# Designing a nanobody against an antibiotic biosynthesis monooxygenase

The target is an antibiotic biosynthesis monooxygenase from Erythrobacteraceae.

Target sequence: MIVVIGSFRIPPSMVDVMRPVMEAMMNGSRAEEGCIEYTYALDAFDPGLVRVIEKWRDKQALEAHLRTVHIAEWRAQCSALAVSDRELTGYETKDDGFHF

Starting nanobody, numbered sequentially along the chain: EVQLVESGGGLVQAGESLRLSCAASGSISKYNIMGWYRQPPGKQREGVAAINIDDDTAYAESVKGRFAISKANAKNTVYLQMNSLRPEDTAVYYCKVLDVIRAYWGQGTQVTVSS

In silico complex, binder last:
């Protein structure tokens, strides 16, 4: 399983404009066969910071995701809407983890 | 507000080609990204191809190498060349233009590929 964790910034004044854009990206990604989880979450204490959580079945599913039409649309919208400081890290897991 | 009209759909045999056209009512040169979607019978609409303002392209894995998107800004038209068609390419094909956050859609054109 591949887990992606990261963040990006949007101008705090643009959060409401970006909601439907983020929703479309999440919905497109969640419809992909290899997508287990795809979530954008607003940080409770840092206005304009968006936390990213993704889970993919395998590396091939993530690579296919990066070539999708909705990724191309997302990138075009991010450029137009001054999205910045994007930082994403992928981790390959060996199991489903453990519960607390 | 832009209006989009798709054309070029029809009935073809597997292995044949079709070229879809999307005529826009206004200039397409200002839109950040344009593309084609399709809705197969009984399935959700899915992205097929996209082209951005810099002519970079993206394709669904199922069509990569067989389909090619292009645009002619002078004609306000976006094209989808569909080669080596398969029965699973049967769908209503929609043109889409995305102006930052606002999407404009055409009415669709039917493509049917018989085996």
């Amino acid at each position: 399983m591949i887990v992606v964790i990261g963040s990006f910034r949007i101008p705090p004044s643009m959060v409401d404009v970006m909601r439907p854009v983020m929703e479309a990206m999440m919905n497109g990604s969640r419809a992909e066969e290899g997508c287990i989880e795809y979530t954008y979450a607003l940080d409770a204490f840092d206005p304009g910071l968006v936390r990213v959580i993704e889970k993919w079945r395998d590396k091939q599913a993530l690579e296919a995701h990066l070539r999708t039409v909705h990724i191309a649309e997302w990138r075009a919208q991010c450029s137009a809407l001054a999205v910045s400081d994007r930082e994403l890290t992928g981790y390959e897991t060996k199991d489903d983890g453990f519960h607390f | 507000e832009v209006q989009l009209v798709e054309s070029g759909g029809g009935l073809v045999q597997a292995g044949e080609s079709l070229r879809l056209s999307c005529a826009a009512s206004g200039s397409i040169s200002k839109y950040n990204i344009m593309g084609w979607y399709r809705q197969p019978p009984g399935k959700q609409r899915e992205g097929v191809a996209a082209i951005n303002i810099d002519d970079d392209t993206a394709y669904a894995e199922s069509v990569k190498g067989r389909f090619a998107i292009s645009k002619a800004n002078a004609k306000n038209t976006v094209y989808l060349q569909m080669n080596s068609l398969r029965p699973e390419d049967t769908a209503v094909y929609y043109c889409k233009v995305l102006d930052v956050i606002r999407a404009y859609w055409g009415q669709g054109t039917q493509v049917t590929v018989s085996s």

All structures and binding effects here are computed predictions, not measurements.

## Round 1: A58T and D99L

True or false: A58T with D99L weakens the starting design's predicted binding.

Result: False; it improves. In the binder's CDR2 loop, Ala58 only grazes the target, while the larger Thr58 rests against target Ala72. Binder Lys96 also gains packing against target Glu73. Position 99 in CDR3 loses a negative charge but makes no lasting contact either way. Both substitutions carry forward, with their separate contributions unknown.

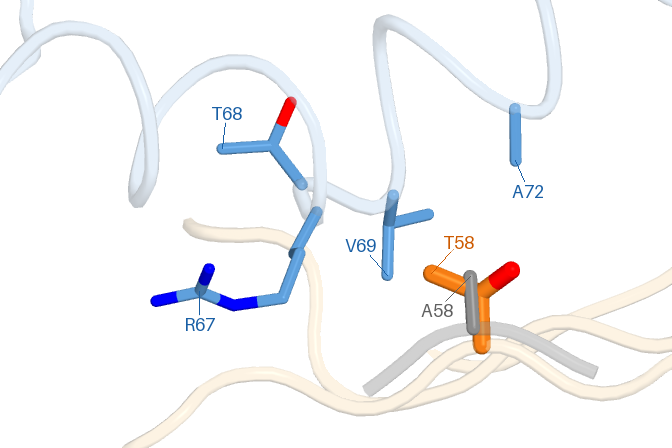
A58T near target Arg67, Thr68, Val69 and Ala72, with the old side chain gray, the new one orange and target residues blue. The close-ups each come from a single predicted structure, whose polar contacts are dashed; the description keeps to bonds found in a majority of the models.

## Round 2: Y59L

Would Y59L make a stronger or weaker candidate than the best design so far?

Result: Neither; predicted binding seems equivalent. Tyrosine and leucine at this CDR2 position both just brush target Arg67, so the ring probably contributes little. Tyr59 stays.

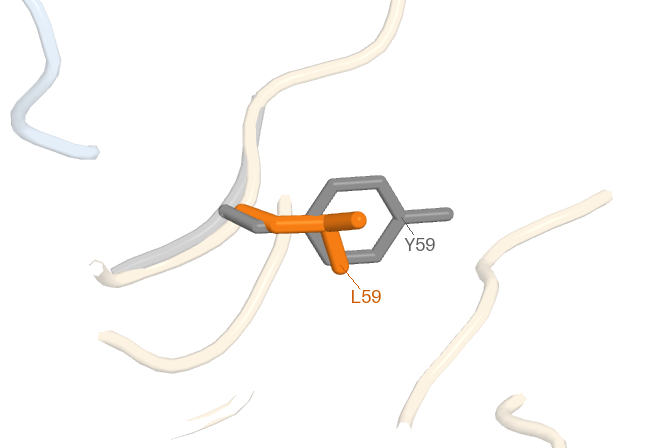
Y59L, with no target residue close enough to draw.

## Round 3: T58A and V100G

How would you describe the impact of T58A with V100G on predicted binding?

Result: Negligible, most likely. Ala58 gives up the packing on target Ala72. In CDR3, Gly100 loses valine's contact with target Leu81 and its backbone hydrogen bond to target Gln77. The contacts don't explain why these losses cost so little. Neither substitution is kept.

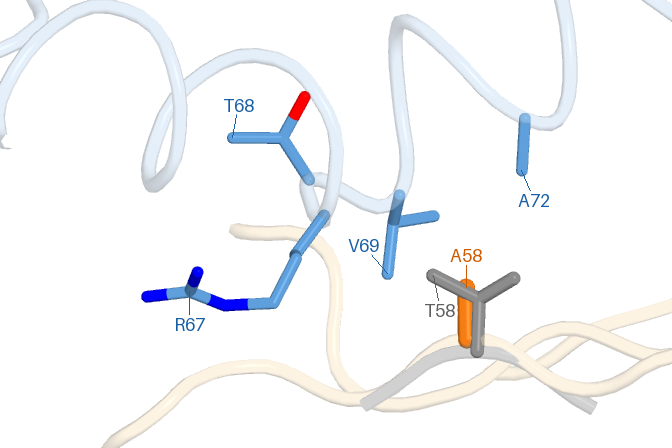
T58A beside target Arg67, Thr68, Val69 and Ala72.

## Round 4: L98F

True or false: with L98F, predicted binding falls below that of the best design so far.

Result: False; it is about the same. Leucine and phenylalanine at this CDR3 position both lie against target Glu73 and Gln77. Neither side chain can hydrogen-bond to these polar neighbors, which may be why extra bulk adds nothing. Leu98 stays.

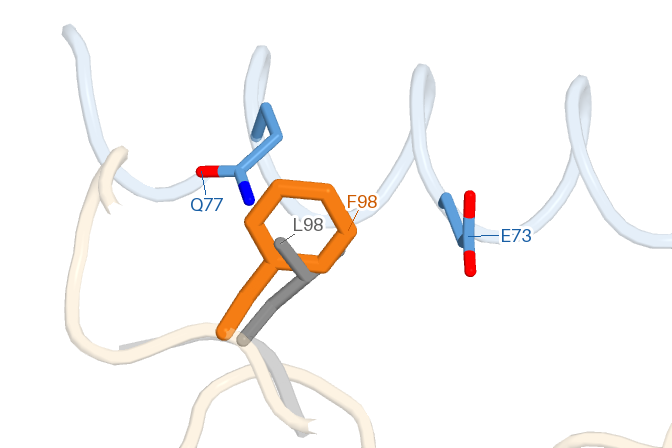
L98F beside target Glu73 and Gln77.

## Round 5: A50F and V100L

Would A50F with V100L make a stronger or weaker candidate?

Result: Far weaker, the prediction suggests. Binder Ala50 in CDR2 sits at the edge of target Val69, and binder Val100 contacts target Gln77 and Leu81. The variant has no reliable modelled pose. Either larger side chain could crowd the interface, and both are dropped.

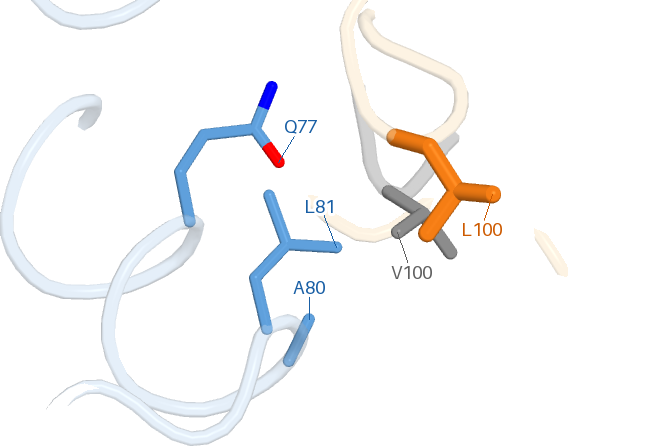
V100L near target Gln77, Ala80 and Leu81.

## Round 6: L98R and V100N

What impact do L98R and V100N have on predicted binding?

Result: Strongly negative, most likely. Arginine might seem a natural partner for target Glu73, but no dependable complex emerges. It may be too long for leucine's place, or polar asparagine may suit target Leu81 poorly. The binder keeps Leu98 and Val100.

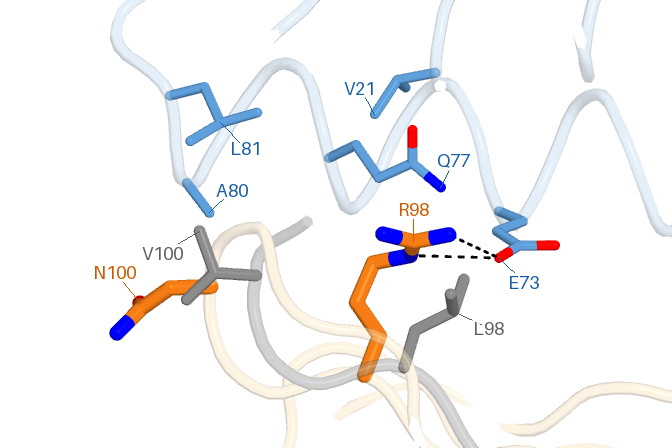
V100N and L98R near target Val21, Glu73, Gln77, Ala80 and Leu81.

## Round 7: I33G

True or false: I33G lowers predicted binding relative to the best design so far.

Result: True, by a wide margin. Ile33 in the binder's CDR1 spans Ala72, Glu73 and Ala76 on a target helix. Small alanines leave room for a hydrophobic side chain to settle close. Glycine offers none, which probably explains why the pose becomes uncertain. Ile33 stays.

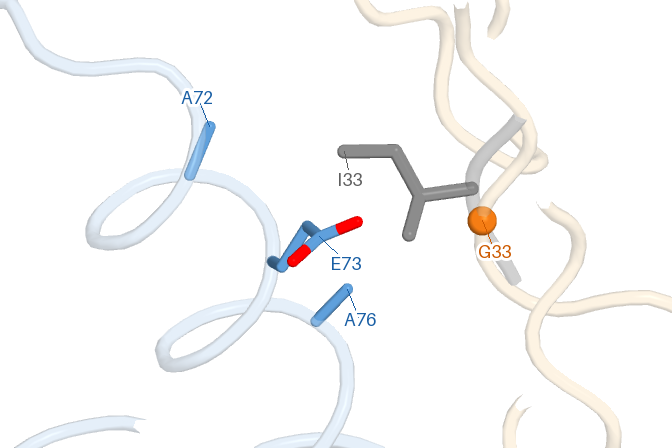
I33G beside target Ala72, Glu73 and Ala76.

## Round 8: I101A

Is the I101A variant a stronger or weaker candidate?

Result: Neither; it is predicted to bind about as well. Ile101 in CDR3 reaches a hydrophobic patch formed by target Val17, Val21 and Leu81, whereas alanine reaches only Val17. Covering the whole patch appears optional. Ile101 is retained.

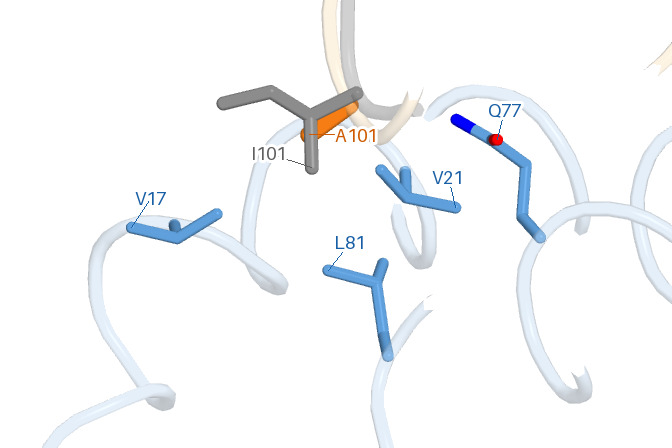
I101A near target Val17, Val21, Gln77 and Leu81.

## Round 9: K96V

How does K96V affect predicted binding?

Result: Very negatively, it seems. Lys96 in the binder's CDR3 lies against target Glu73 and forms a salt bridge with it. Valine has neither the reach nor the charge for that pairing, and the variant cannot be placed reliably. Lys96 stays.

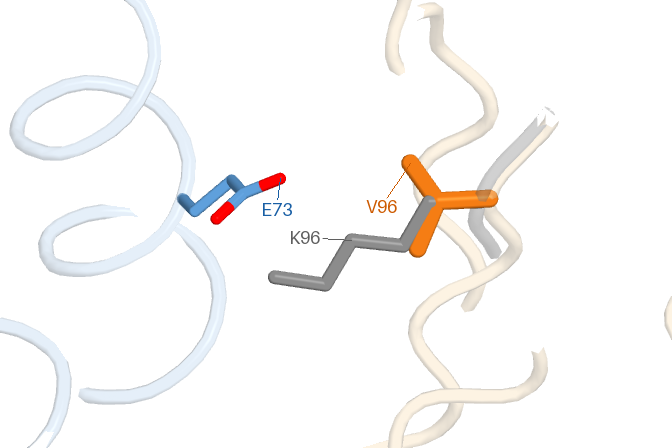
K96V, laid onto the earlier design's pose, beside target Glu73.

## Round 10: N32I

True or false: N32I is expected to bind less well than the best design so far.

Result: False; it is expected to bind better. Asn32 in CDR1 only skims target Ala76 and Ala80. Isoleucine nestles against target Ala76 and Gln77, and binder Val100 gains packing on target Ala80. A nonpolar side chain plausibly suits this alanine-rich helix face better than an amide. Ile32 carries forward.

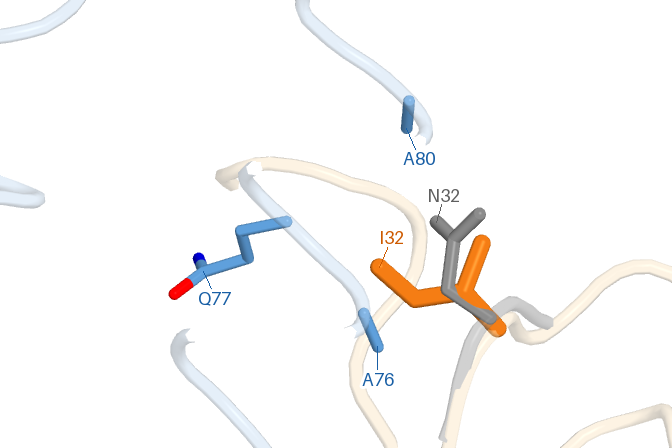
N32I beside target Ala76, Gln77 and Ala80.

## Round 11: K96Q

Would K96Q give a stronger or weaker candidate?

Result: Much weaker, by prediction. Glutamine is polar and fairly long, but it cannot replace the salt bridge to target Glu73, and no trustworthy pose is found. Together with K96V, this suggests that the positive charge matters. Lys96 stays.

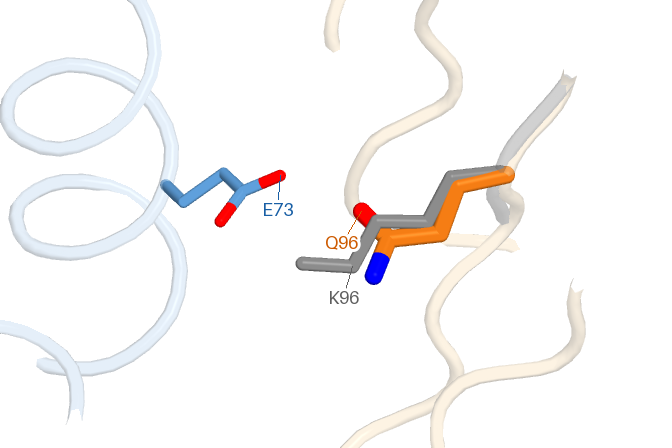
K96Q, laid onto the earlier design's pose, beside target Glu73.

## Round 12: L98H and I101G

How would you describe the impact of L98H with I101G on predicted binding?

Result: Strongly positive, most likely. Where binder Leu98 only packed, His98 hydrogen-bonds to target Glu73 and Gln77 while still resting on Glu73. Gly101 gives up target Val17, Val21 and Leu81. Its backbone and that of binder Leu99 now hydrogen-bond to target Gln77, while binder Val100 loses its own such bond.

Glycine's flexibility may let CDR3 resettle around Gln77 while histidine matches the polar surface, though this round cannot divide the credit. Both carry forward.

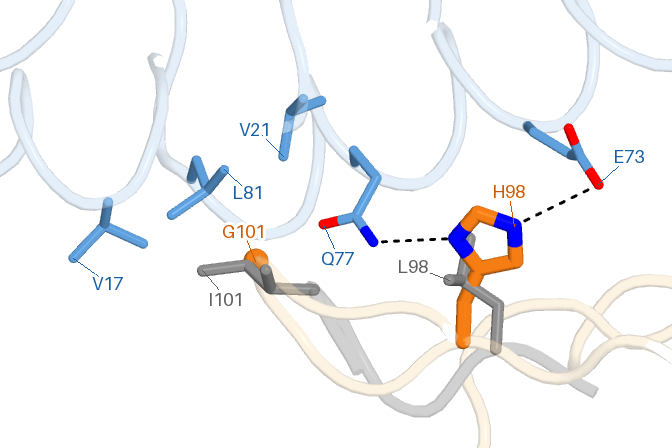
I101G and L98H near target Val17, Val21, Glu73, Gln77 and Leu81.

## Round 13: K96R and G101Q

True or false: K96R with G101Q reduces predicted binding.

Result: True, sharply, and no convincing pose remains. Arginine keeps the charge but may not reproduce lysine's fit against target Glu73. Alternatively, glutamine may disturb the backbone bond from binder position 101 to target Gln77. Both are discarded.

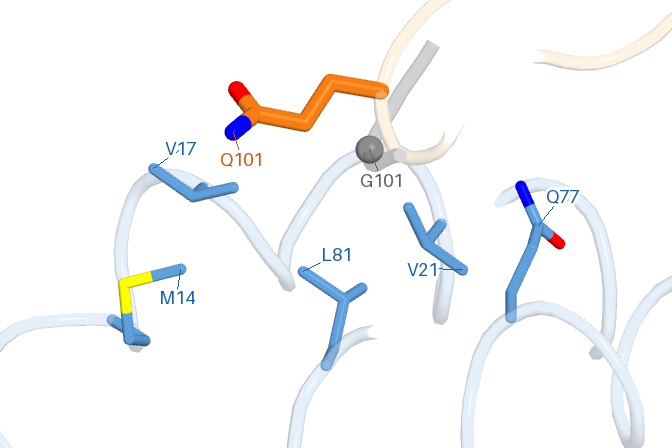
G101Q near target Met14, Val17, Val21, Gln77 and Leu81.

## Round 14: L99M and G101F

Would L99M with G101F make a stronger or weaker candidate?

Result: Far weaker, it seems, with no reliable predicted complex. Binder Leu99 and Gly101 both hold target Gln77 through their backbones. Isoleucine fitted at 101 earlier, but the resettled loop may lack room for phenylalanine; methionine could also be responsible. Neither is kept.

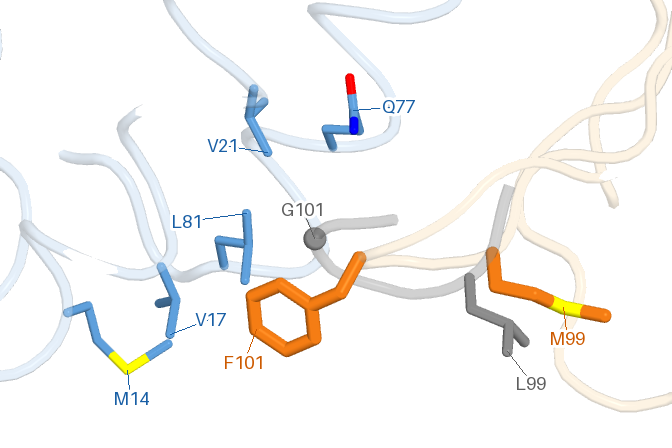
G101F and L99M near target Met14, Val17, Val21, Gln77 and Leu81.

## Round 15: I33V and H98L

What impact do I33V and H98L have on predicted binding?

Result: Negative, most likely. The shorter Val33 still meets target Glu73 but loses Ala72 and Ala76. Binder Leu98 also meets Glu73, without histidine's hydrogen bonds to it and to target Gln77. Either loss could matter, so Ile33 and His98 stay.

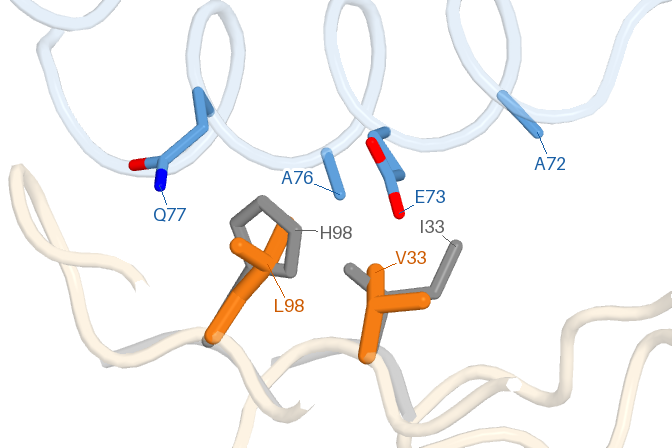
I33V and H98L beside target Ala72, Glu73, Ala76 and Gln77.

## Round 16: I32N and H98L

True or false: with I32N and H98L, predicted binding no longer matches the best design so far.

Result: True; it is much weaker. Binder Asn32 only grazes target Ala76, Gln77 and Ala80, which isoleucine covers, and binder Leu98 again lacks the hydrogen bonds. Gly101 evidently cannot sustain the gains without these two residues. Both reversions are dropped.

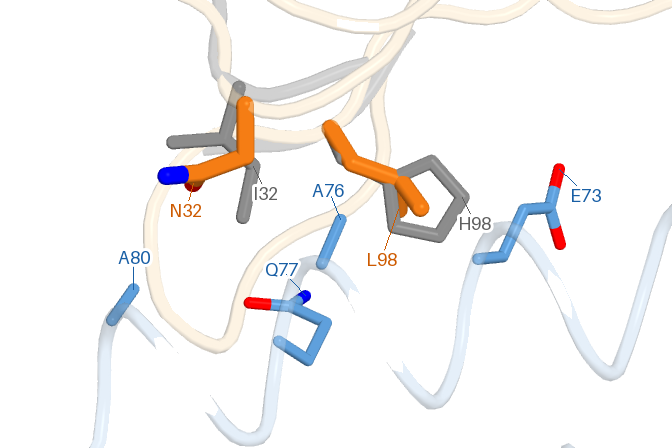
I32N and H98L beside target Glu73, Ala76, Gln77 and Ala80.

## The best design

The round 12 design, carrying N32I, A58T, L98H, D99L and I101G, is the best overall. It has a confidently modelled interface and is predicted to bind far better than the start.

Final sequence: EVQLVESGGGLVQAGESLRLSCAASGSISKYIIMGWYRQPPGKQREGVAAINIDDDTTYAESVKGRFAISKANAKNTVYLQMNSLRPEDTAVYYCKVHLVGRAYWGQGTQVTVSS

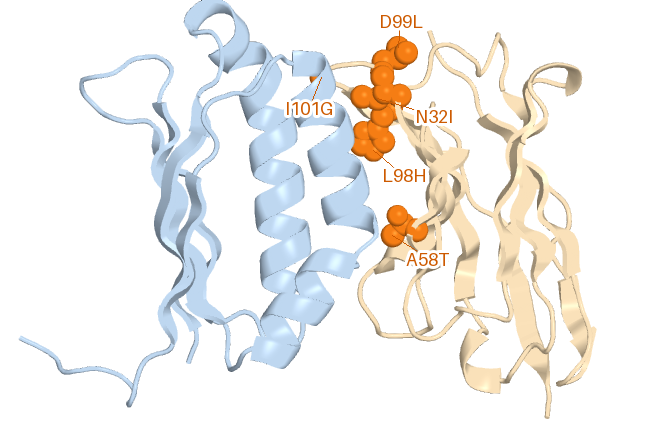
The final complex, with the target pale blue, the binder pale orange and side chains that differ from the start as orange spheres.

## What this target wants

The predictions favor hydrophobic cover along the target helix and polar partners for its Glu73 and Gln77. Isoleucines at binder positions 32 and 33 cover the face running from target Ala72 to Ala80. Binder Lys96 supplies the charge for target Glu73, His98 hydrogen-bonds to both polar residues, and the backbones of Leu99 and Gly101 hold Gln77.

Binder Thr58 and Val100 add packing that appeared dispensable when tested. In the framework, Tyr37 hydrogen-bonds to target Glu73 and Glu61 forms a salt bridge with target Arg67, though neither was varied.

The predictions argue against neutral residues at binder position 96, glycine at 33 and asparagine at 32. Enlarging position 50 or 100, or replacing Gly101 with a large residue, also looks risky, although those changes were only tested in pairs.